Scientist: The target is a DUF952 domain-containing protein from Vibrio, possibly just one domain. Its site spans helices, strands and loops, and our binder is a nanobody.

Target: MLYHLLTKDDYRKYESTEYYKPASFKNDGFIHLAYKEQVQKILDCFFVGVNEVYLLEIDINAVAQSLKDEPPAGIVDNGVLYPHLYSPLWKQAVVKTIRLVTDSAGALKANL

Starting nanobody: QVQLQESGGGLVQAGGSLRLSCAVSGSISRINLMGWYRQAPGKQREFVASISIGGITYYRDSVKGRFTISRDNAKNTVYLQMNSLKPEDTAVYYCNAVTLKSSSTFNPVGYWGQGTQVTVSS

The two are predicted to dock like this:
Amino acid sequence: MLYHLLTKDDYRKYESTEYYKPASFKNDGFIHLAYKEQVQKILDCFFVGVNEVYLLEIDINAVAQSLKDEPPAGIVDNGVLYPHLYSPLWKQAVVKTIRLVTDSAGALKANL
Amino acid sequence: QVQLQESGGGLVQAGGSLRLSCAVSGSISRINLMGWYRQAPGKQREFVASISIGGITYYRDSVKGRFTISRDNAKNTVYLQMNSLKPEDTAVYYCNAVTLKSSSTFNPVGYWGQGTQVTVSS
């Protein structure tokens, strides 16, 4: 399974379309996804101060033809790659939506 | 343009201490993750430590308990306190800063400094 992380506003745009593209897609040509084991660090590092995040759980087989494992731009990494999706995200490829809200300590916990 | 400037490197005897600093300047609004990597001659660049904007720290196992990472968010500056230094800590230390291109989704981009030499003699 792959995951895509959205704020509430982007989740509403996702809900309203059959094929979803985040704003960054225009310049990047791909959508940043994550493997299960990468999700919690992304929340901890990149969604600080965000009270609500939606996880789109994506069937890897539904998007496999357009996936590349690549490092993020400008990061030299010791073999840690992220799945990049080189197409719009088809809504039917999403098998589950998980809504995360902050706990009493203000942390988002994925519990995947 | 984003610029990263490391300082604080040098020559120190084994068991000694050094404190590295890295200031980030330029058109960068929020630095989600700041950290340190190192590279010894003939080796791949390896992770040392990082700290998130929220204060969560990550360490390479071989430096845990000896190195302490911290950051000053108001100054966009990250620090690495390096205690109990060993000859195997000898390397060029590179500052790294990671930000998002957009606040609405995970879309990271990273920037690197030029490096500062740390040499630990026996």
């Amino acid at each position: 399974m792959l995951y895509h992380l959205l704020t509430k506003d982007d989740y509403r745009k996702y809900e309203s379309t059959e094929y979803y593209k985040p704003a960054s897609f225009k310049n990047d040509g791909f959508i940043h996804l994550a493997y299960k084991e990468q999700v919690q660090k992304i929340l901890d590092c990149f969604f600080v101060g965000v009270n609500e995040v939606y996880l789109l759980e994506i069937d890897i087989n539904a998007v496999a033809q357009s996936l590349k494992d690549e490092p993020p731009a400008g990061i030299v990494d010791n073999g840690v790659l992220y799945p990049h999706l080189y197409s719009p995200l088809w809504k039917q490829a999403v098998v589950k939506t998980i809504r995360l809200v902050t706990d009493s300590a203000g942390a988002l916990k994925a519990n995947l | 343009q984003v610029q990263l400037q490391e300082s604080g490197g040098g020559l120190v005897q084994a068991g000694g201490s050094l404190r590295l600093s890295c200031a980030v300047s330029g058109s960068i609004s929020r630095i989600n993750l700041m950290g340190w990597y190192r590279q010894a001659p003939g080796k791949q660049r390896e992770f040392v430590a990082s700290i998130s904007i929220g204060g969560i720290t990550y360490y390479r196992d071989s430096v845990k308990g000896r190195f302490t990472i911290s950051r000053d968010n108001a100054k966009n500056t990250v620090y690495l306190q390096m205690n109990s230094l060993k000859p195997e800590d000898t390397a060029v230390y590179y500052c790294n800063a990671v930000t998002l291109k957009s606040s609405s989704t995970f879309n990271p981009v990273g920037y690197w400094g030029q490096g500062t030499q740390v040499t630990v003699s026996s």

Colleague: Numbering runs sequentially along each chain, without an antibody scheme. Structures and outcomes alike are computed, not measured. Swaps are always in the nanobody, and each variant is compared with the baseline, the best design so far.

Scientist: Suppose valine stood in place of Asn32 and tyrosine in place of Gly110. Would binding be poorer?

Colleague: Yes, far poorer, the prediction says. Asn32 in CDR1 hydrogen-bonds to the target's Cys45 backbone and rests against its Phe46, while Gly110 in CDR3 pairs backbones with its Ala73. No reliable pose emerges, and either swap could be responsible.

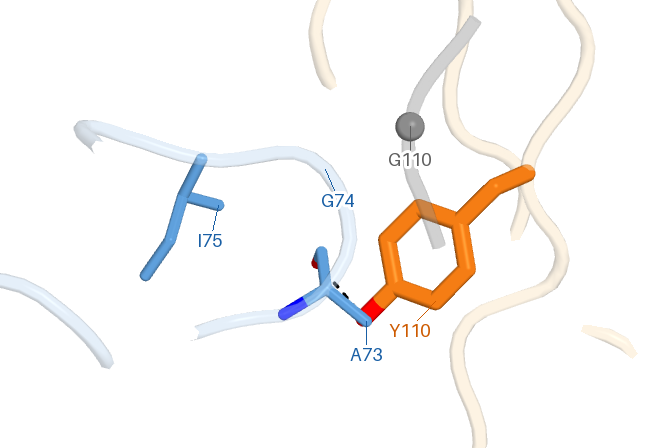
Tyrosine in place of Gly110 near target Ala73, Gly74 and Ile75, with old side chains gray, new ones orange and target residues blue. The close-ups each come from a single predicted structure, whose polar contacts are dashed; the description keeps to bonds found in a majority of the models.

Scientist: What's asparagine in place of Thr105 likely to do?

Colleague: Likely enhance binding. This CDR3 threonine only grazed the target. Asparagine packs against target Leu6 and hydrogen-bonds to Asp10, perhaps because its amide reaches farther. Neighbouring residues gain hydrogen bonds to target Leu5 and Thr7, though Pro108 loses touch with target Pro72. This becomes the baseline.

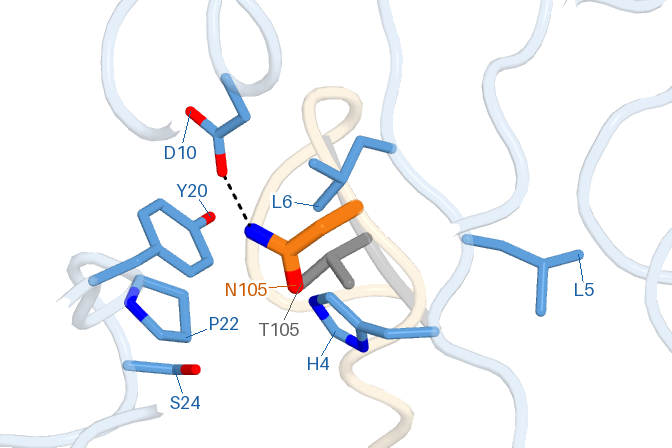
Asparagine in place of Thr105 near target Leu6 and Asp10.

Scientist: Characterise aspartate in place of Asn32, methionine in place of Leu100 and phenylalanine in place of Pro108.

Colleague: Severely impaired predicted binding. In CDR3, Leu100 lay against target Phe46, and Pro108 against target His32 and Ala73. With no dependable pose, this variant alone can't identify the cause.

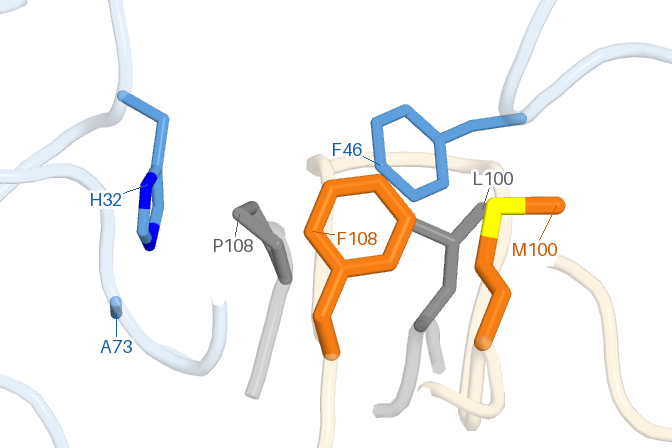
Phenylalanine in place of Pro108 and methionine in place of Leu100, near target His32, Phe46 and Ala73.

Scientist: Is binding weaker with threonine in place of Asn32, aspartate in place of Ser52 and valine in place of Ile56?

Colleague: Yes, much weaker in the model, with no trustworthy placement. In CDR2, Ser52 touched target Cys45 and Ile56 touched target Asp44. Adding negative charge near that aspartate might contribute.

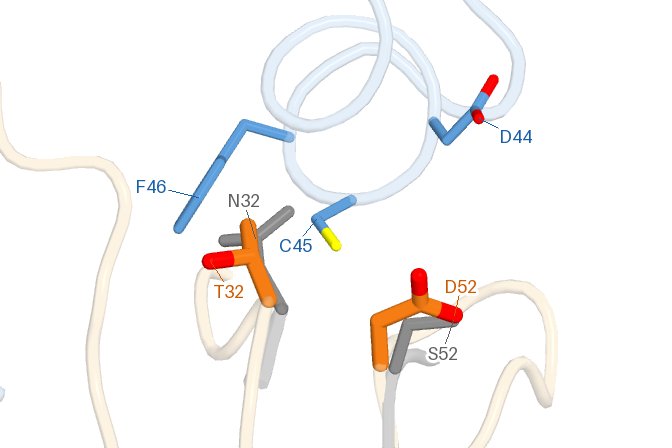
Threonine in place of Asn32 and aspartate in place of Ser52, overlaid on the earlier pose near target Asp44, Cys45 and Phe46.

Scientist: With just isoleucine in place of Asn32, how well does it bind?

Colleague: Probably far less well. This swap alone leaves the pose uncertain. Isoleucine, like valine and threonine, branches close to the backbone, which may fit badly beside target Cys45 and Phe46.

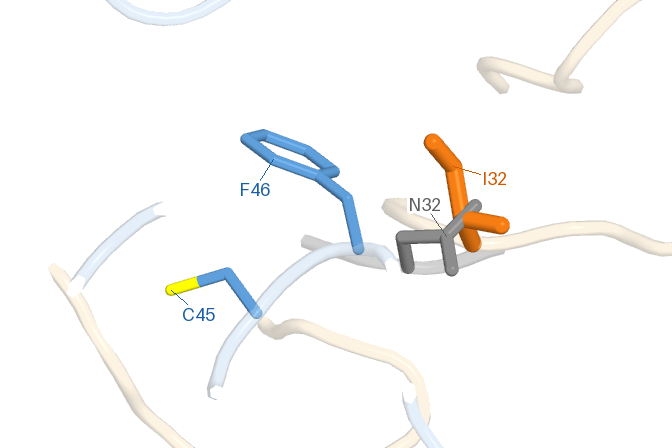
Isoleucine in place of Asn32 near target Cys45 and Phe46.

Scientist: Suppose we had arginine in place of Asn32 and leucine in place of Gly110. A poorer binder?

Colleague: Yes, predicted to be far poorer, without a credible pose. Both add bulk where small residues met the target's backbone, so crowding is plausible at either position.

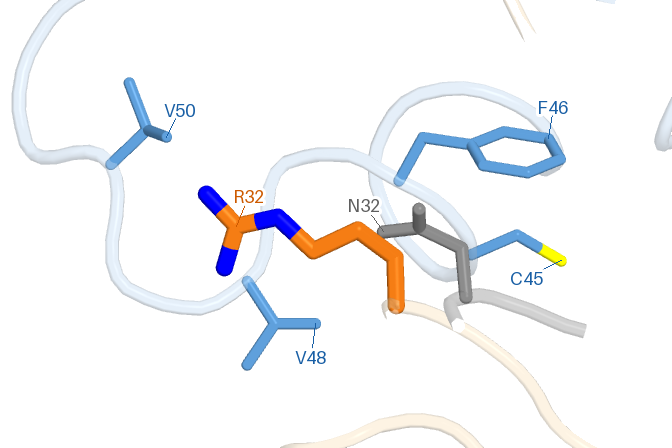
Arginine in place of Asn32 near target Cys45, Phe46 and Val48.

Scientist: What are alanine in place of Ser104, lysine in place of Phe106 and leucine in place of Val109 likely to do?

Colleague: Likely diminish binding sharply. Within CDR3, Ser104 hydrogen-bonded to target Thr7, Val109 skimmed Ala73, and Phe106 nestled among target His32, Ile42, Phe46 and Phe47. Lysine's charge in that largely hydrophobic pocket could explain the unresolved pose, though it isn't isolated.

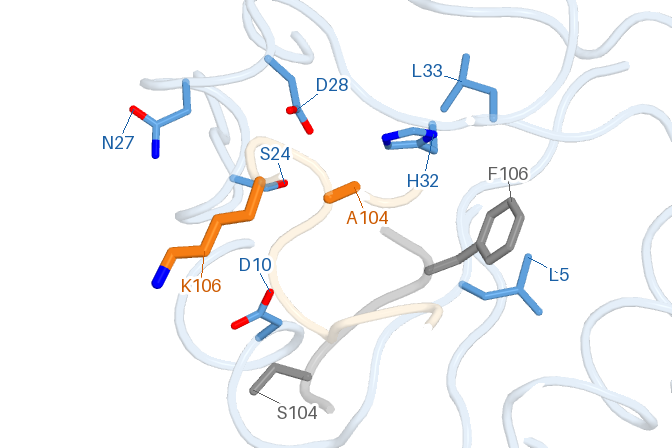
Lysine in place of Phe106 and alanine in place of Ser104, overlaid on the earlier pose near target Leu5, Asp10 and His32.

Scientist: Characterise phenylalanine in place of Leu100 with lysine in place of Asn107.

Colleague: Greatly impaired binding is predicted, with no settled pose. Asn107 in CDR3 only brushed target Ser24 and His32. A rigid ring at 100 might crowd target Phe46, but lysine could equally be responsible.

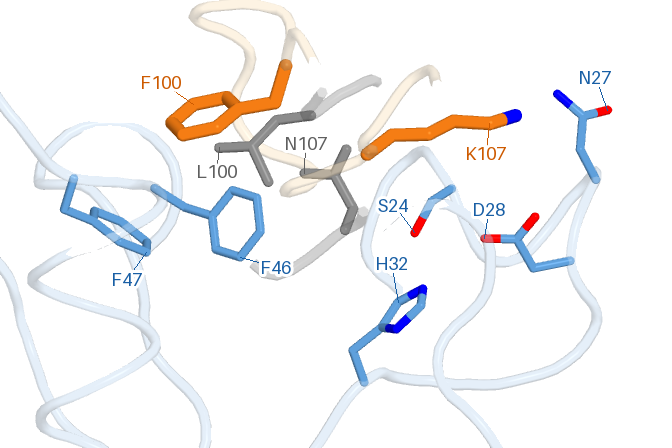
Lysine in place of Asn107 and phenylalanine in place of Leu100, near target Asp28, His32 and Phe46.

Scientist: Does valine in place of Leu100 weaken binding?

Colleague: Yes, considerably, according to the model, which can't place it reliably. Valine is hydrophobic too, but perhaps too short to cover target Phe46 as leucine does.

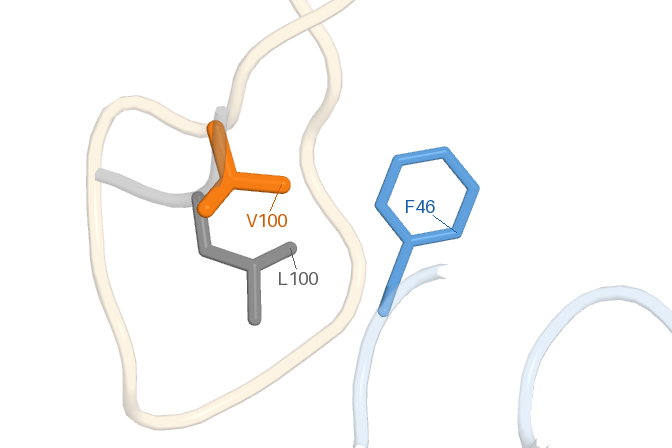
Valine in place of Leu100 near target Phe46.

Scientist: How does it bind with lysine in place of Arg30, arginine in place of Leu100 and leucine in place of Phe106?

Colleague: Probably much less well, with no convincing pose. Arg30 in CDR1 hydrogen-bonded to the target's Val48 backbone. Shortening it, putting charge beside target Phe46 or removing the pocket's aromatic ring could each matter.

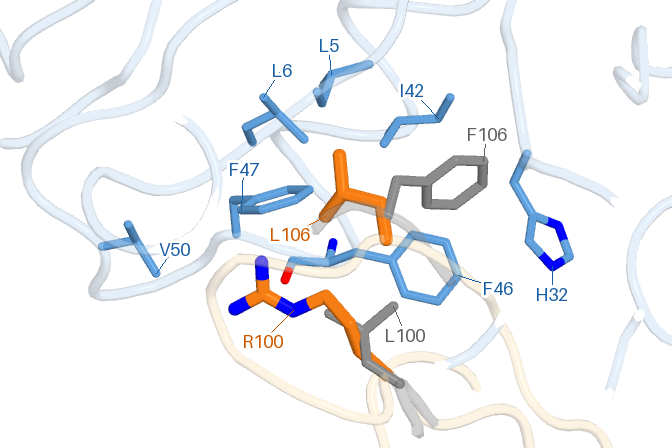
Leucine in place of Phe106 and arginine in place of Leu100, overlaid on the earlier pose near target Ile42, Phe46 and Phe47.

Scientist: Suppose there were only aspartate in place of Asn32 and methionine in place of Leu100. Would binding suffer?

Colleague: No, it's predicted to improve, and both carry forward. Asp32 stays against target Phe46 without the Cys45 hydrogen bond, so that bond appears dispensable. Flexible Met100 reaches target Phe47 as well as Phe46, and Pro108 now touches Phe46 too. Neither swap gets sole credit, but this implicates phenylalanine at 108 in the earlier triple swap.

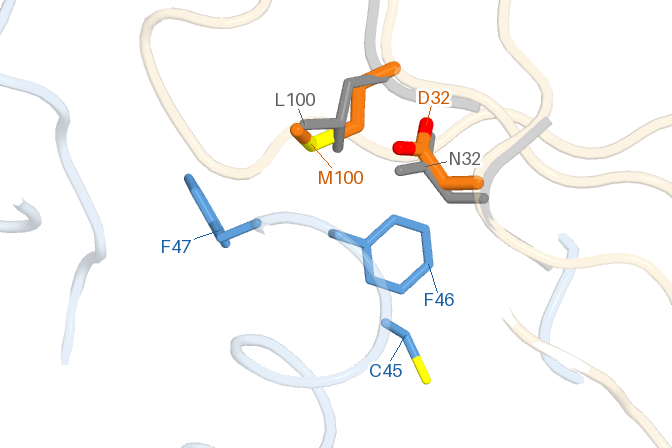
Aspartate in place of Asn32 and methionine in place of Leu100, near target Cys45, Phe46 and Phe47.

Scientist: What should threonine in place of Val98, arginine in place of Ser103 and tyrosine in place of Phe106 do?

Colleague: Likely enhance binding, and these CDR3 swaps join the baseline together. Thr98 keeps valine's packing on target Phe46 and Gly74, adding Ala73 and a hydrogen bond to the Gly74 backbone. Ser103 hardly met target Thr7, whereas long Arg103 hydrogen-bonds to the Phe46 backbone. Tyr106 preserves phenylalanine's contacts. The new bonds may explain the gain.

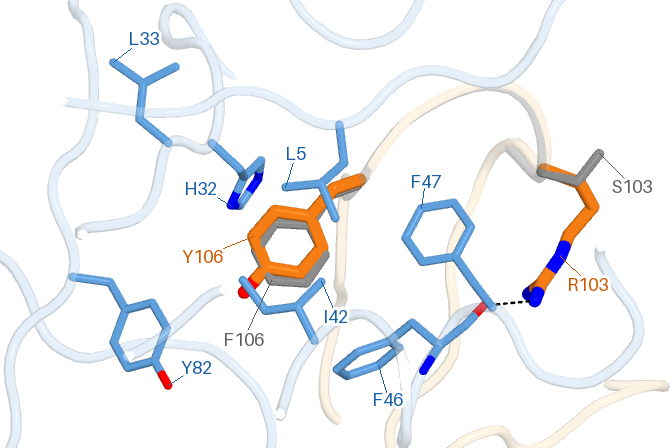
Tyrosine in place of Phe106 and arginine in place of Ser103, near target His32, Ile42, Phe46 and Phe47.

Scientist: Characterise serine in place of Ile56 with histidine in place of Asn107.

Colleague: Impaired predicted binding. His107 packs against target Ser24, Asp28 and His32 and hydrogen-bonds to Asp28, where asparagine made little contact. But little Ser56 loses isoleucine's hold on target Asp44, which may outweigh that.

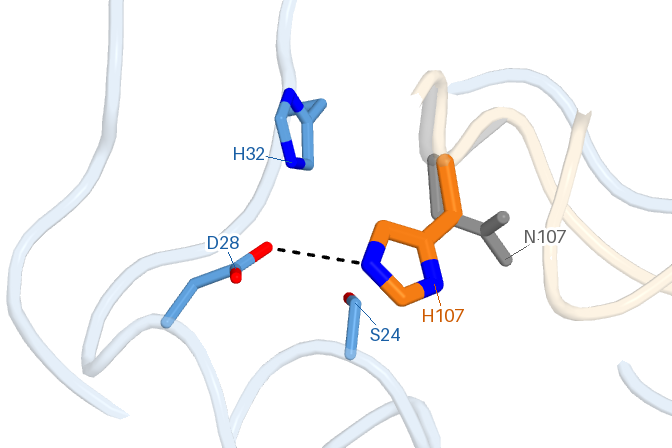
Histidine in place of Asn107 near target Ser24, Asp28 and His32.

Scientist: Is it weaker with isoleucine in place of Asp32, isoleucine in place of Ser50 and arginine in place of Pro108?

Colleague: Yes, far weaker in the prediction, and the pose is unreliable. Ser50 in CDR2 merely grazed target Val76. Isoleucine at 32 was already disruptive alone, and arginine may be too bulky for proline's spot among target His32, Phe46 and Ala73.

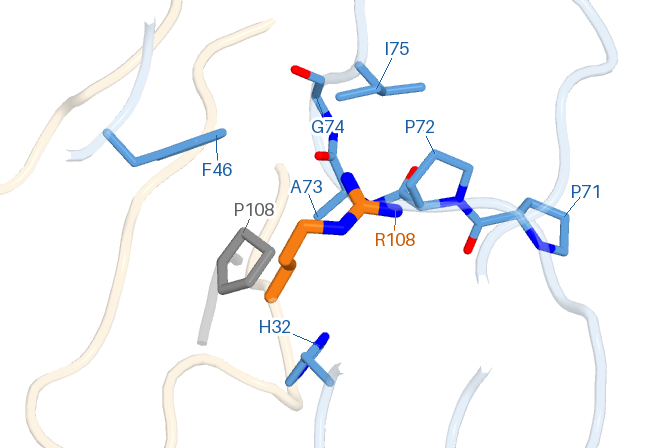
Arginine in place of Pro108, overlaid on the earlier pose near target His32, Phe46 and Ala73.

Scientist: How well does it bind with lysine in place of Ser50 and valine in place of Ser104?

Colleague: Probably far less well, with no clear pose. Lysine may lack room near target Val76, or branched valine may disturb serine's backbone pairing with target Thr7 and packing on Asp10.

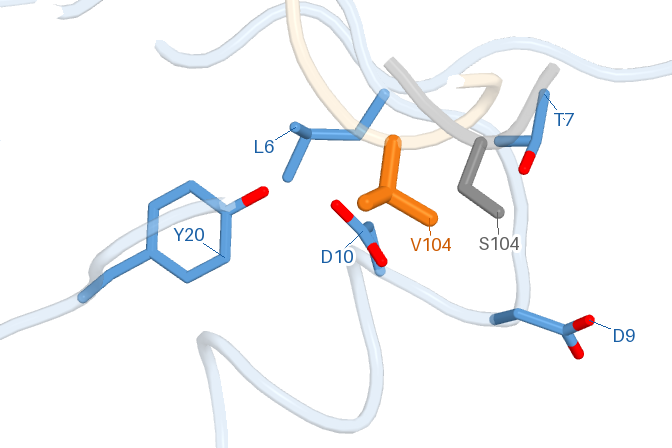
Valine in place of Ser104, overlaid on the earlier pose near target Thr7 and Asp10.

Scientist: Suppose asparagine stood in place of Ser104 and proline in place of Gly110. Poorer?

Colleague: No, predicted to be about as good. Asn104 retains serine's contacts and adds a hydrogen bond to target Thr7. Pro110 packs on target Ala73, which glycine now only skims. The extra contacts bring no evident gain, so the baseline stays.

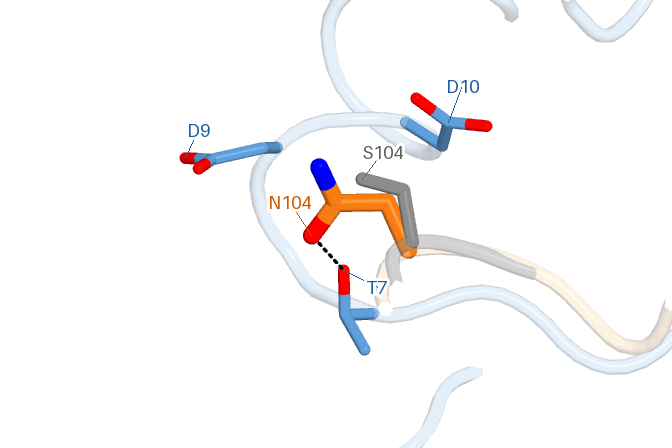
Asparagine in place of Ser104 near target Thr7, Asp9 and Asp10.

Scientist: What's aspartate in place of Gly54 likely to do to binding?

Colleague: Likely nothing. In CDR2, it leans on target Val48, which glycine scarcely touched, but a carboxylate probably gains little from a hydrophobic neighbour. It isn't kept.

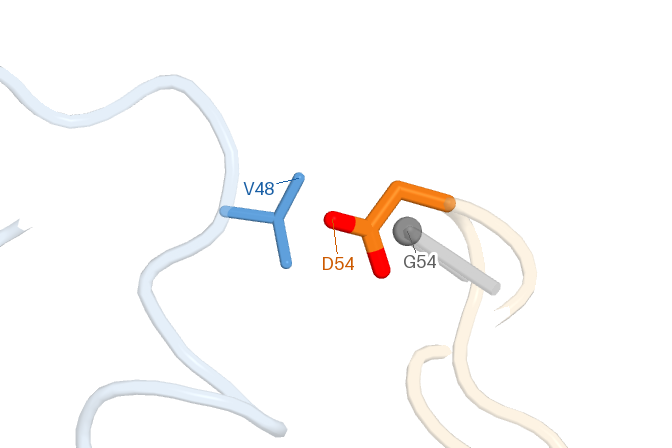
Aspartate in place of Gly54 near target Val48.

Scientist: Which design comes out best?

Colleague: The one carrying Asp32, Thr98, Met100, Arg103, Asn105 and Tyr106, with a confidently modelled interface and far better predicted binding than the start.

Its sequence: QVQLQESGGGLVQAGGSLRLSCAVSGSISRIDLMGWYRQAPGKQREFVASISIGGITYYRDSVKGRFTISRDNAKNTVYLQMNSLKPEDTAVYYCNATTMKSRSNYNPVGYWGQGTQVTVSS

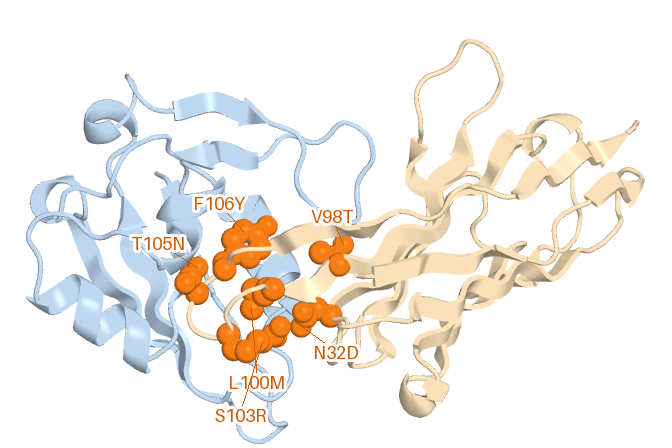
The final complex, with target pale blue, nanobody pale orange and side chains that differ from the start as orange spheres.

Scientist: So what does this target want?

Colleague: The predictions favor surrounding its Phe46 and neighbouring pocket, with small aspartate or asparagine at nanobody position 32, methionine or leucine at 100, an aromatic ring at 106 and proline at 108. They favor polar side chains in CDR3, with Asn105 reaching target Asp10, Thr98 and Arg103 bonding to the target's backbone, and serine or asparagine at 104 beside target Thr7. Arg30 and Ile56 hold the flank at target Val48 and Asp44.

Avoid isoleucine at 32, valine at 100 and phenylalanine at 108. Charge at 100 or 106, bulk at 50 and shrinking Ile56 also look risky, though those appear only alongside other swaps.